Biochemist: Which surface does this 85-residue minibinder cover on its target, a putative quinol monooxygenase from Klebsiella?

The target is: MNINIVVFIYPEESFFDEMIFLFKKLKHQTDKEDGCLQFDVYLHEEKFILIEKWENQQSIDTHMSKDYTQNFIGDTKPHIIKTEVYRLKGL

The starting binder is: MEEVKKFVESLSPEEAETLFRAVLAFFSENGGVPEDELAEEYELARDALEAIYRRVKNKELKLDPRIEAKLEFWAEYALGLPENQ

Predicted complex (target, then binder):
């Protein structure tokens, strides 16, 4: 069953431009993953909005295990004010 | 599940970090495998990471801060923890 996720990420203002660069890299790498059906990153005011769709839980586990994902998390976490993650239930 | 939790309770910080890396390697190496082929192994691996996460959250285990950050995000993102998100 496909898994839909929405993520809101609120970075420190001073890190915003670097975050744009890092998200562009992450999207490029993530789009190539077999189980990634959608990985779109948007800006709105002070936050980034990720709209994601994954084939299954294994696809998510694999994505989280990638070096580029792990590096992204490690490099950005100190500069993020708030993160909101919503795993969506389809009607 | 209960066996994995008890095993993780016995781990030193260094052993827990090694297990974290081993589980991530497992996930990385088996991407693309049909969902039902390794389902039990995937569940066991997720249970191990959850157990490590809960020990860190409960301050029973102190890991490298970058590893703690990765574990926290994984739990929130991949498992929907804490449960009321």
């Amino acid at each position: 069953m496909n898994i839909n996720i929405v993520v809101f990420i609120y970075p420190e203002e001073s890190f915003f431009d670097e975050m744009i660069f890092l998200f562009k890299k992450l999207k490029h790498q993530t789009d190539k993953e077999d189980g990634c059906l959608q990985f779109d990153v948007y800006l709105h005011e002070e936050k980034f909005i990720l709209i994601e769709k994954w084939e299954n839980q294994q696809s998510i586990d694999t994505h989280m295990s990638k070096d580029y994902t792990q590096n992204f998390i490690g490099d950005t976490k100190p500069h993020i004010i708030k993160t909101e993650v919503y795993r969506l239930k389809g009607l | 599940m209960e066996e994995v939790k008890k095993f993780v309770e016995s781990l030193s910080p260094e052993e827990a970090e090694t297990l974290f890396r081993a589980v991530l390697a497992f996930f990385s190496e088996n991407g693309g495998v049909p969902e039902d082929e390794l389902a039990e192994e995937y569940e066991l691996a997720r249970d191990a990471l959850e157990a490590i996460y809960r020990r860190v959250k409960n301050k029973e285990l102190k890991l490298d801060p970058r590893i703690e950050a990765k574990l926290e995000f994984w739990a929130e993102y991949a498992l929907g923890l804490p449960e009321n998100q």

Structural biologist: It covers a mostly helical stretch, from about Asn56 to Lys77 of the target, and parts of the neighboring strands. That surface mixes polar and charged side chains with nonpolar ones. All the structures and binding effects here are computed, and would take experiments to confirm.

Biochemist: The first trial puts Phe27Arg in the binder's helix 2. What happens?

Structural biologist: It ranks worse than the start. Phe27 lies against target Asp61 and has a backbone hydrogen bond to Thr62. The arginine variant cannot be placed reliably, so its contacts offer no explanation.

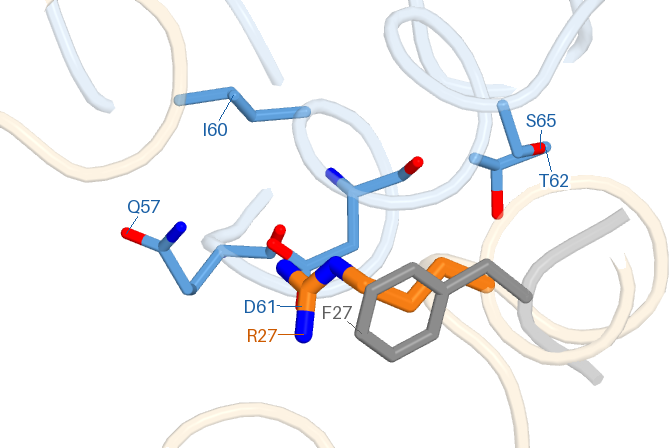
Phe27Arg overlaid on the earlier pose, with the old side chain gray, the new one orange, and target Gln57, Ile60, Asp61, Thr62 and Ser65 blue. Only one of the repeated predictions is pictured each time, with dashes for its possible hydrogen bonds; the description keeps to bonds found in a majority of the models.

Biochemist: And Ala39Trp, in helix 3?

Structural biologist: Predicted binding is weaker. Ala39 only grazes target Gln58, and with tryptophan the binder's position becomes uncertain. There may be too little room for such a large ring.

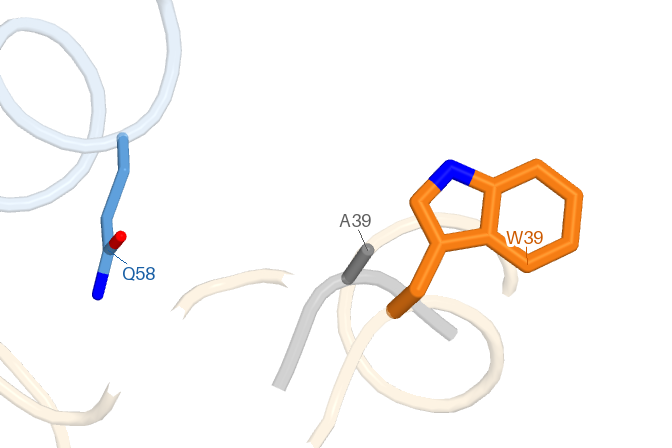
Ala39Trp beside target Gln58.

Biochemist: What about Tyr42Phe, in the same helix?

Structural biologist: It is a predicted gain and becomes the running best. Either ring rests against target Gln58 and Asp61, which suggests the hydroxyl is dispensable. Binder Glu35 loses a backbone hydrogen bond to Gln58, so the contacts leave the improvement unexplained.

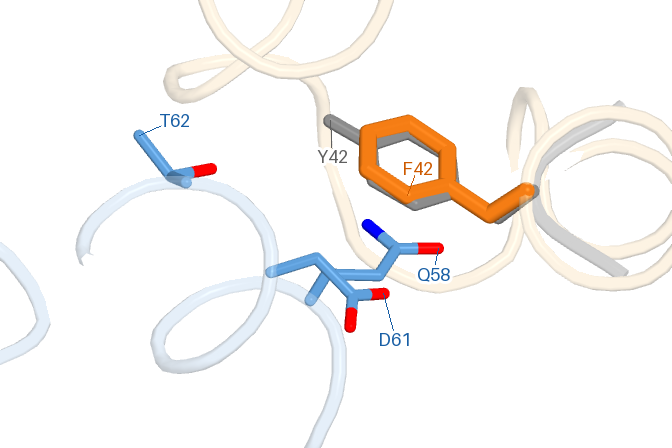
Tyr42Phe with target Gln58, Asp61 and Thr62.

Biochemist: How does Lys70Gln fare in helix 4?

Structural biologist: It ranks better and is kept. Lysine only skims target Gln70, Ile73 and Gly74. The binder's new glutamine hydrogen-bonds to the backbone of target Gln70 and fits against that residue and Ile73, while binder Phe73 reaches target Thr83. A shorter, neutral amide seems to sit more closely on this helix.

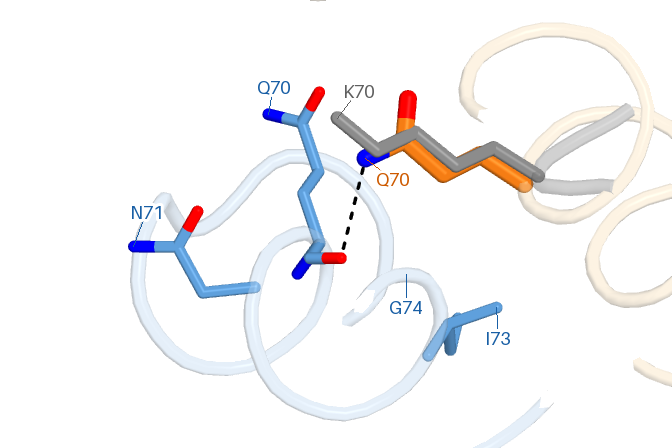
Lys70Gln with target Gln70, Asn71, Ile73 and Gly74.

Biochemist: What does Leu24Met do in helix 2?

Structural biologist: Predicted binding is much stronger, and the mutation carries forward. Leucine touches target Ser65 and Gln70, whereas methionine keeps only Ser65. Elsewhere, binder Trp74 gains a hydrogen bond to target Asp61, and binder Glu76 and Tyr77 meet target Val85, although Tyr77 loses its bond to Trp54 and its contact with His63. The flexible, unbranched methionine may let helix 4 settle differently.

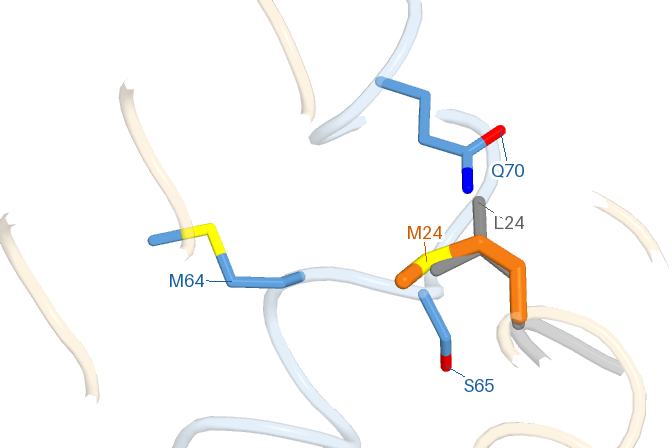
Leu24Met with target Met64, Ser65 and Gln70.

Biochemist: And Val33Pro, in the loop between helices 2 and 3?

Structural biologist: The predicted effect is negative. Val33 has a backbone hydrogen bond to target Gln58, while proline merely brushes target Asp34. Proline lacks a backbone NH and restricts the loop, either of which could cost that bond. A backbone bond regained between binder Phe27 and target Thr62 apparently does not compensate.

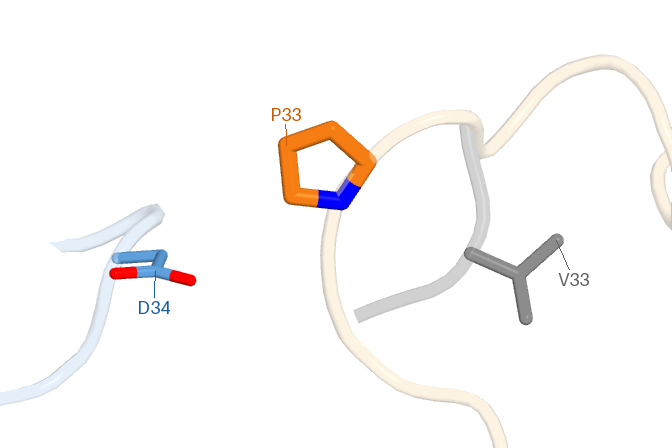
Val33Pro near target Asp34, with the old binder overlaid on the new pose.

Biochemist: What comes of Ala69Glu, in helix 4?

Structural biologist: A large predicted loss. Both residues touch target Lys77, but glutamate forms no salt bridge with it. Binder Arg66 and Gln70 lose hydrogen bonds to the target backbone, and Val33 loses its bond to Gln58, though binder Phe27 and Glu35 gain backbone bonds. The longer side chain may nudge the helix out of position.

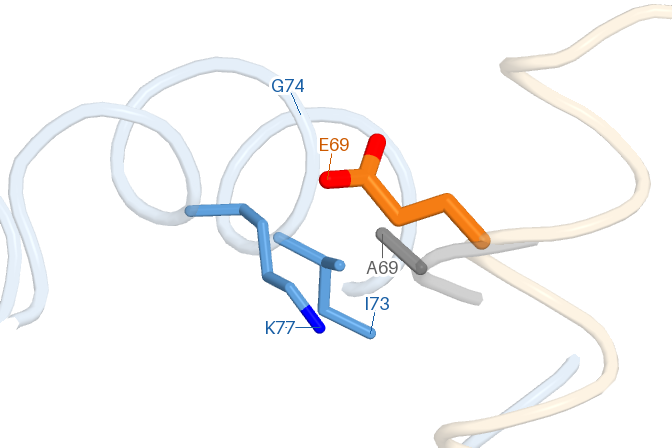
Ala69Glu with target Ile73, Gly74 and Lys77.

Biochemist: The next trial pairs Val33Trp in the loop with Trp74Lys in helix 4. How does it rank?

Structural biologist: Far worse. In the running best, Val33 bonds to target Gln58, and Trp74 bonds to target Asp61 while covering Met64. No dependable arrangement emerges for the variant. Crowding the loop or removing the ring could hurt, but the two effects cannot be separated.

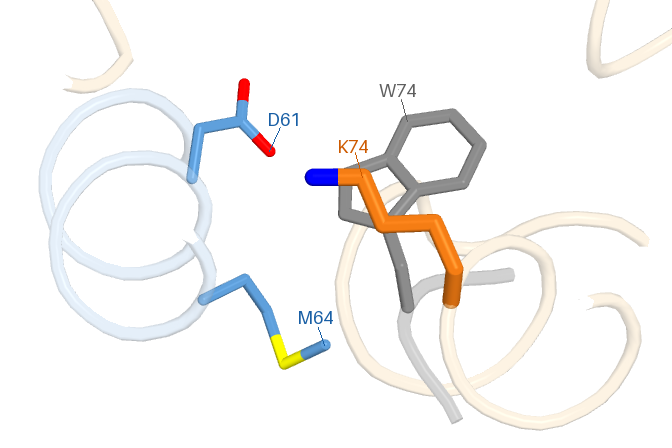
Trp74Lys with target Asp61 and Met64.

Biochemist: What about Phe27Lys together with the loop mutation Glu35Leu?

Structural biologist: The pair is predicted to destabilize the complex greatly. Beforehand, Phe27 leans on target Asp61 and Glu35 hydrogen-bonds to target Asn56. Afterward, the placement is too uncertain to read. Both variants with a positive residue at 27 fare poorly despite the nearby aspartate, though Glu35Leu may contribute here.

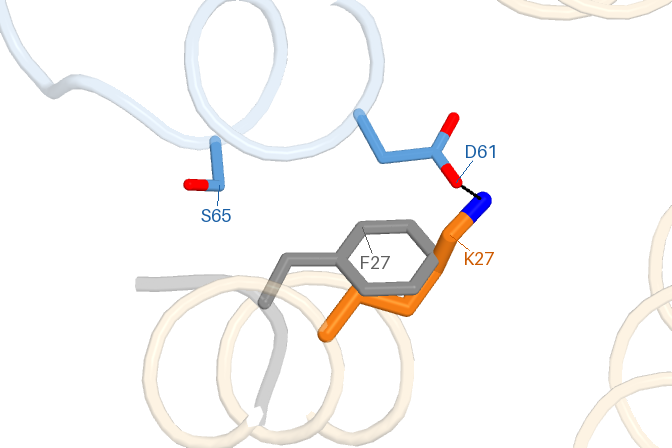
Phe27Lys with target Asp61 and Ser65.

Biochemist: And Phe42Arg, back in helix 3?

Structural biologist: Predicted binding is weaker, so Phe42 stays. Arginine preserves the contact with target Gln58, and binder Met24 adds one with target Gln70, so the contacts show no clear cause. Since phenylalanine also outranks tyrosine, this position may prefer a wholly nonpolar side chain.

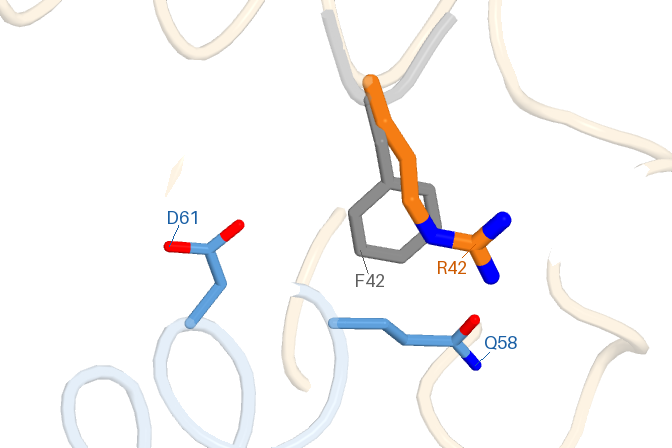
Phe42Arg with target Gln58 and Asp61.

Biochemist: How do Ser28Arg in helix 2 and Trp74Tyr in helix 4 do together?

Structural biologist: They are predicted to stabilize the complex, and both join the running best. Arg28 keeps serine's backbone bond to target Ser65, adds packing and another hydrogen bond there, and forms a salt bridge with target Asp67. Tyr74, like tryptophan, offers a ring to target Met64 and a hydrogen bond to Asp61, and it also presses against Asp61.

Elsewhere, binder Arg66 bonds to target Asn71, binder Tyr77 regains its bond to Trp54, and binder Phe73 meets Met64, while binder Glu76 leaves Val85. Neither mutation can take the credit alone.

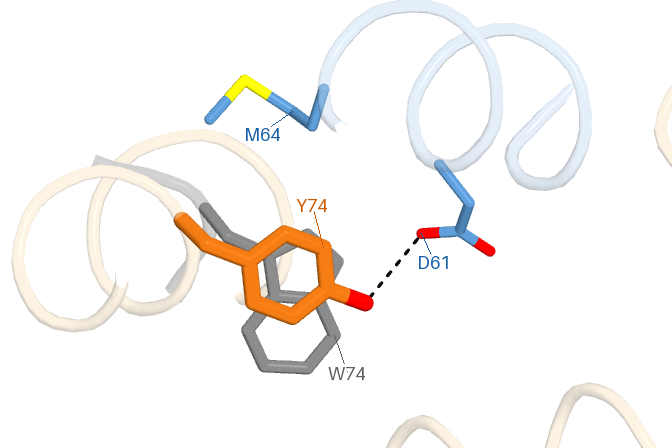
Trp74Tyr with target Asp61 and Met64.

Biochemist: What follows from Ala78Glu, further along helix 4?

Structural biologist: The predicted effect is strongly negative. Ala78 makes backbone hydrogen bonds to target Gln57 and Arg87. Glutamate still bonds to Gln57, but loses Arg87 and brings its negative charge close to target Asp61, which probably repels it. Binder Gly31, Arg66 and Tyr77 also lose hydrogen bonds.

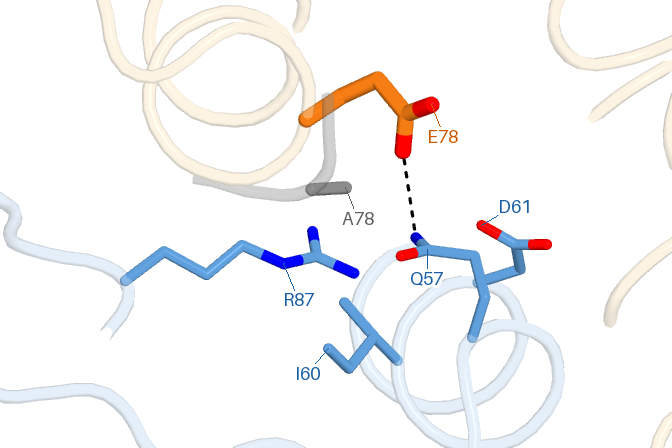
Ala78Glu with target Gln57, Ile60, Asp61 and Arg87.

Biochemist: And Arg46Trp, in helix 3?

Structural biologist: It ranks worse. Arg46 lies along target Gln57 and forms a salt bridge with Asp61. Tryptophan still reaches Gln57 and hydrogen-bonds to Asp61, but cannot pair with its charge, a likely cost. Binder Gly31 and Val33 also lose their backbone bonds to target Gln58, and binder Tyr74 no longer presses against Asp61.

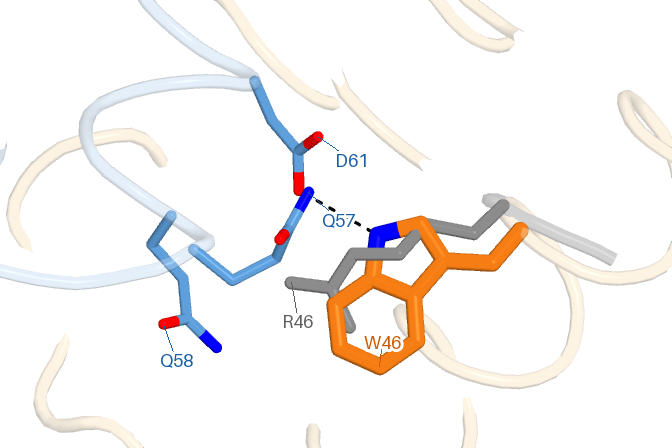
Arg46Trp with target Gln57, Gln58 and Asp61.

Biochemist: What happens with the reversion Arg28Ser plus Arg66Lys in helix 4?

Structural biologist: That is a predicted loss. Ser28 retains only the backbone bond to target Ser65, giving up the Asp67 salt bridge. Lys66 still touches target Gly74, but lacks arginine's hydrogen bond to Asn71 and salt bridge with Asp75. Arginine's reach and broad charged tip may matter at either site or both.

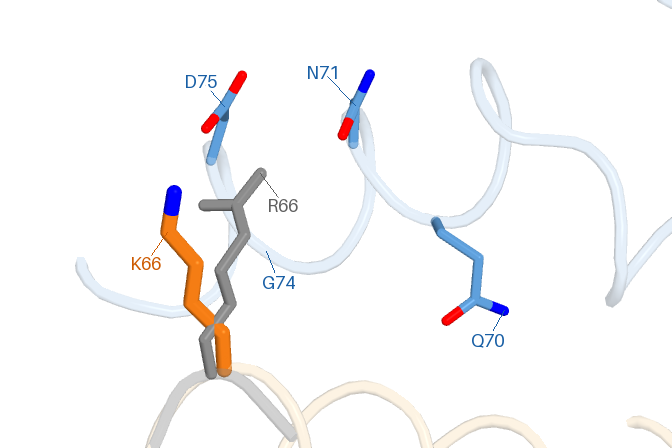
Arg66Lys with target Gln70, Asn71, Gly74 and Asp75.

Biochemist: How about Tyr77Phe, also in helix 4?

Structural biologist: Predicted binding is about unchanged, and Tyr77 stays. Phenylalanine loses the hydrogen bonds to target Glu52 and Trp54 and the contact with His63. It still nestles among target Ile5, Val7, Glu52, Ile60 and Met64, and keeps the backbone bond to Arg87. The ring seems to matter more than the hydroxyl, whose bonds may only repay the cost of leaving water.

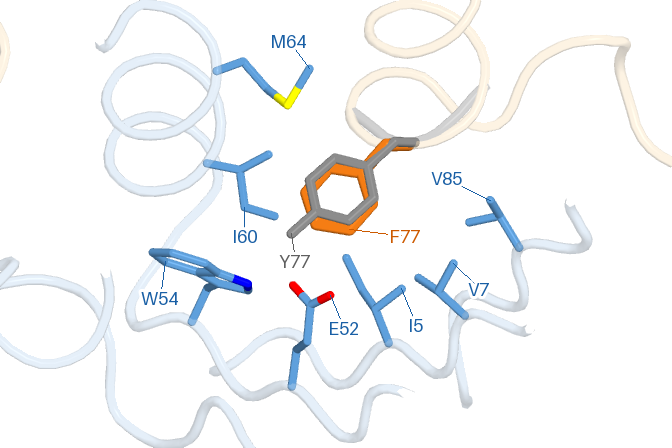
Tyr77Phe with target Ile5, Val7, Glu52, Trp54, Ile60, Met64 and Val85.

Biochemist: And Arg46Asn, in helix 3?

Structural biologist: Predicted binding is much weaker. Asparagine hydrogen-bonds to target Asp61, but loses the salt bridge and the packing against Gln57 and Asp61. Binder Gly31, Val33 and Arg66 lose hydrogen bonds, while Glu35 gains one. Tryptophan keeps the Gln57 contact and suffers less, so both length and charge probably count.

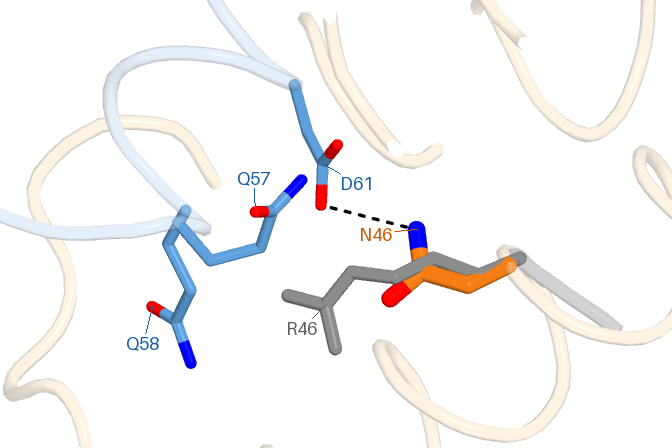
Arg46Asn with target Gln57, Gln58 and Asp61.

Biochemist: Which design is best overall?

Structural biologist: The one carrying Leu24Met, Ser28Arg, Tyr42Phe, Lys70Gln and Trp74Tyr. It ranks far better than the start, and its interface is predicted with confidence.

Its sequence is: MEEVKKFVESLSPEEAETLFRAVMAFFRENGGVPEDELAEEFELARDALEAIYRRVKNKELKLDPRIEAQLEFYAEYALGLPENQ

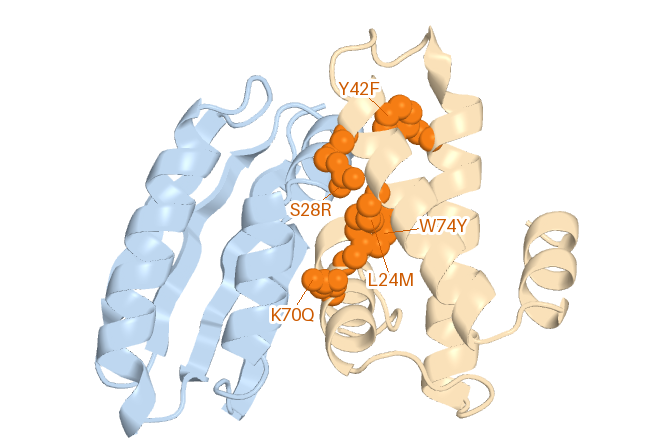
The final complex, with the target pale blue, the binder pale orange, and side chains that differ from the start as orange spheres.

Biochemist: So what does this target want from a binder?

Structural biologist: The predictions favor a design with aromatic rings at binder positions 73, 74 and 77 around target Met64, with either tyrosine or phenylalanine at 77. They also favor flexible methionine at 24, nonpolar phenylalanine at 27 and 42, and a glutamine at 70 that reaches the target backbone. Binder arginines at 46, 28 and 66 pair with target Asp61, Asp67 and Asp75, respectively. That evidence is clearest for 46, since 28, 66 and 74 change only in double mutants, and 73 is never varied.

The predictions disfavor replacing the binder's small alanines with tryptophan at 39 or glutamate at 69 or 78, putting proline at loop position 33, and trading the rings at 27 or 42 for a positive charge.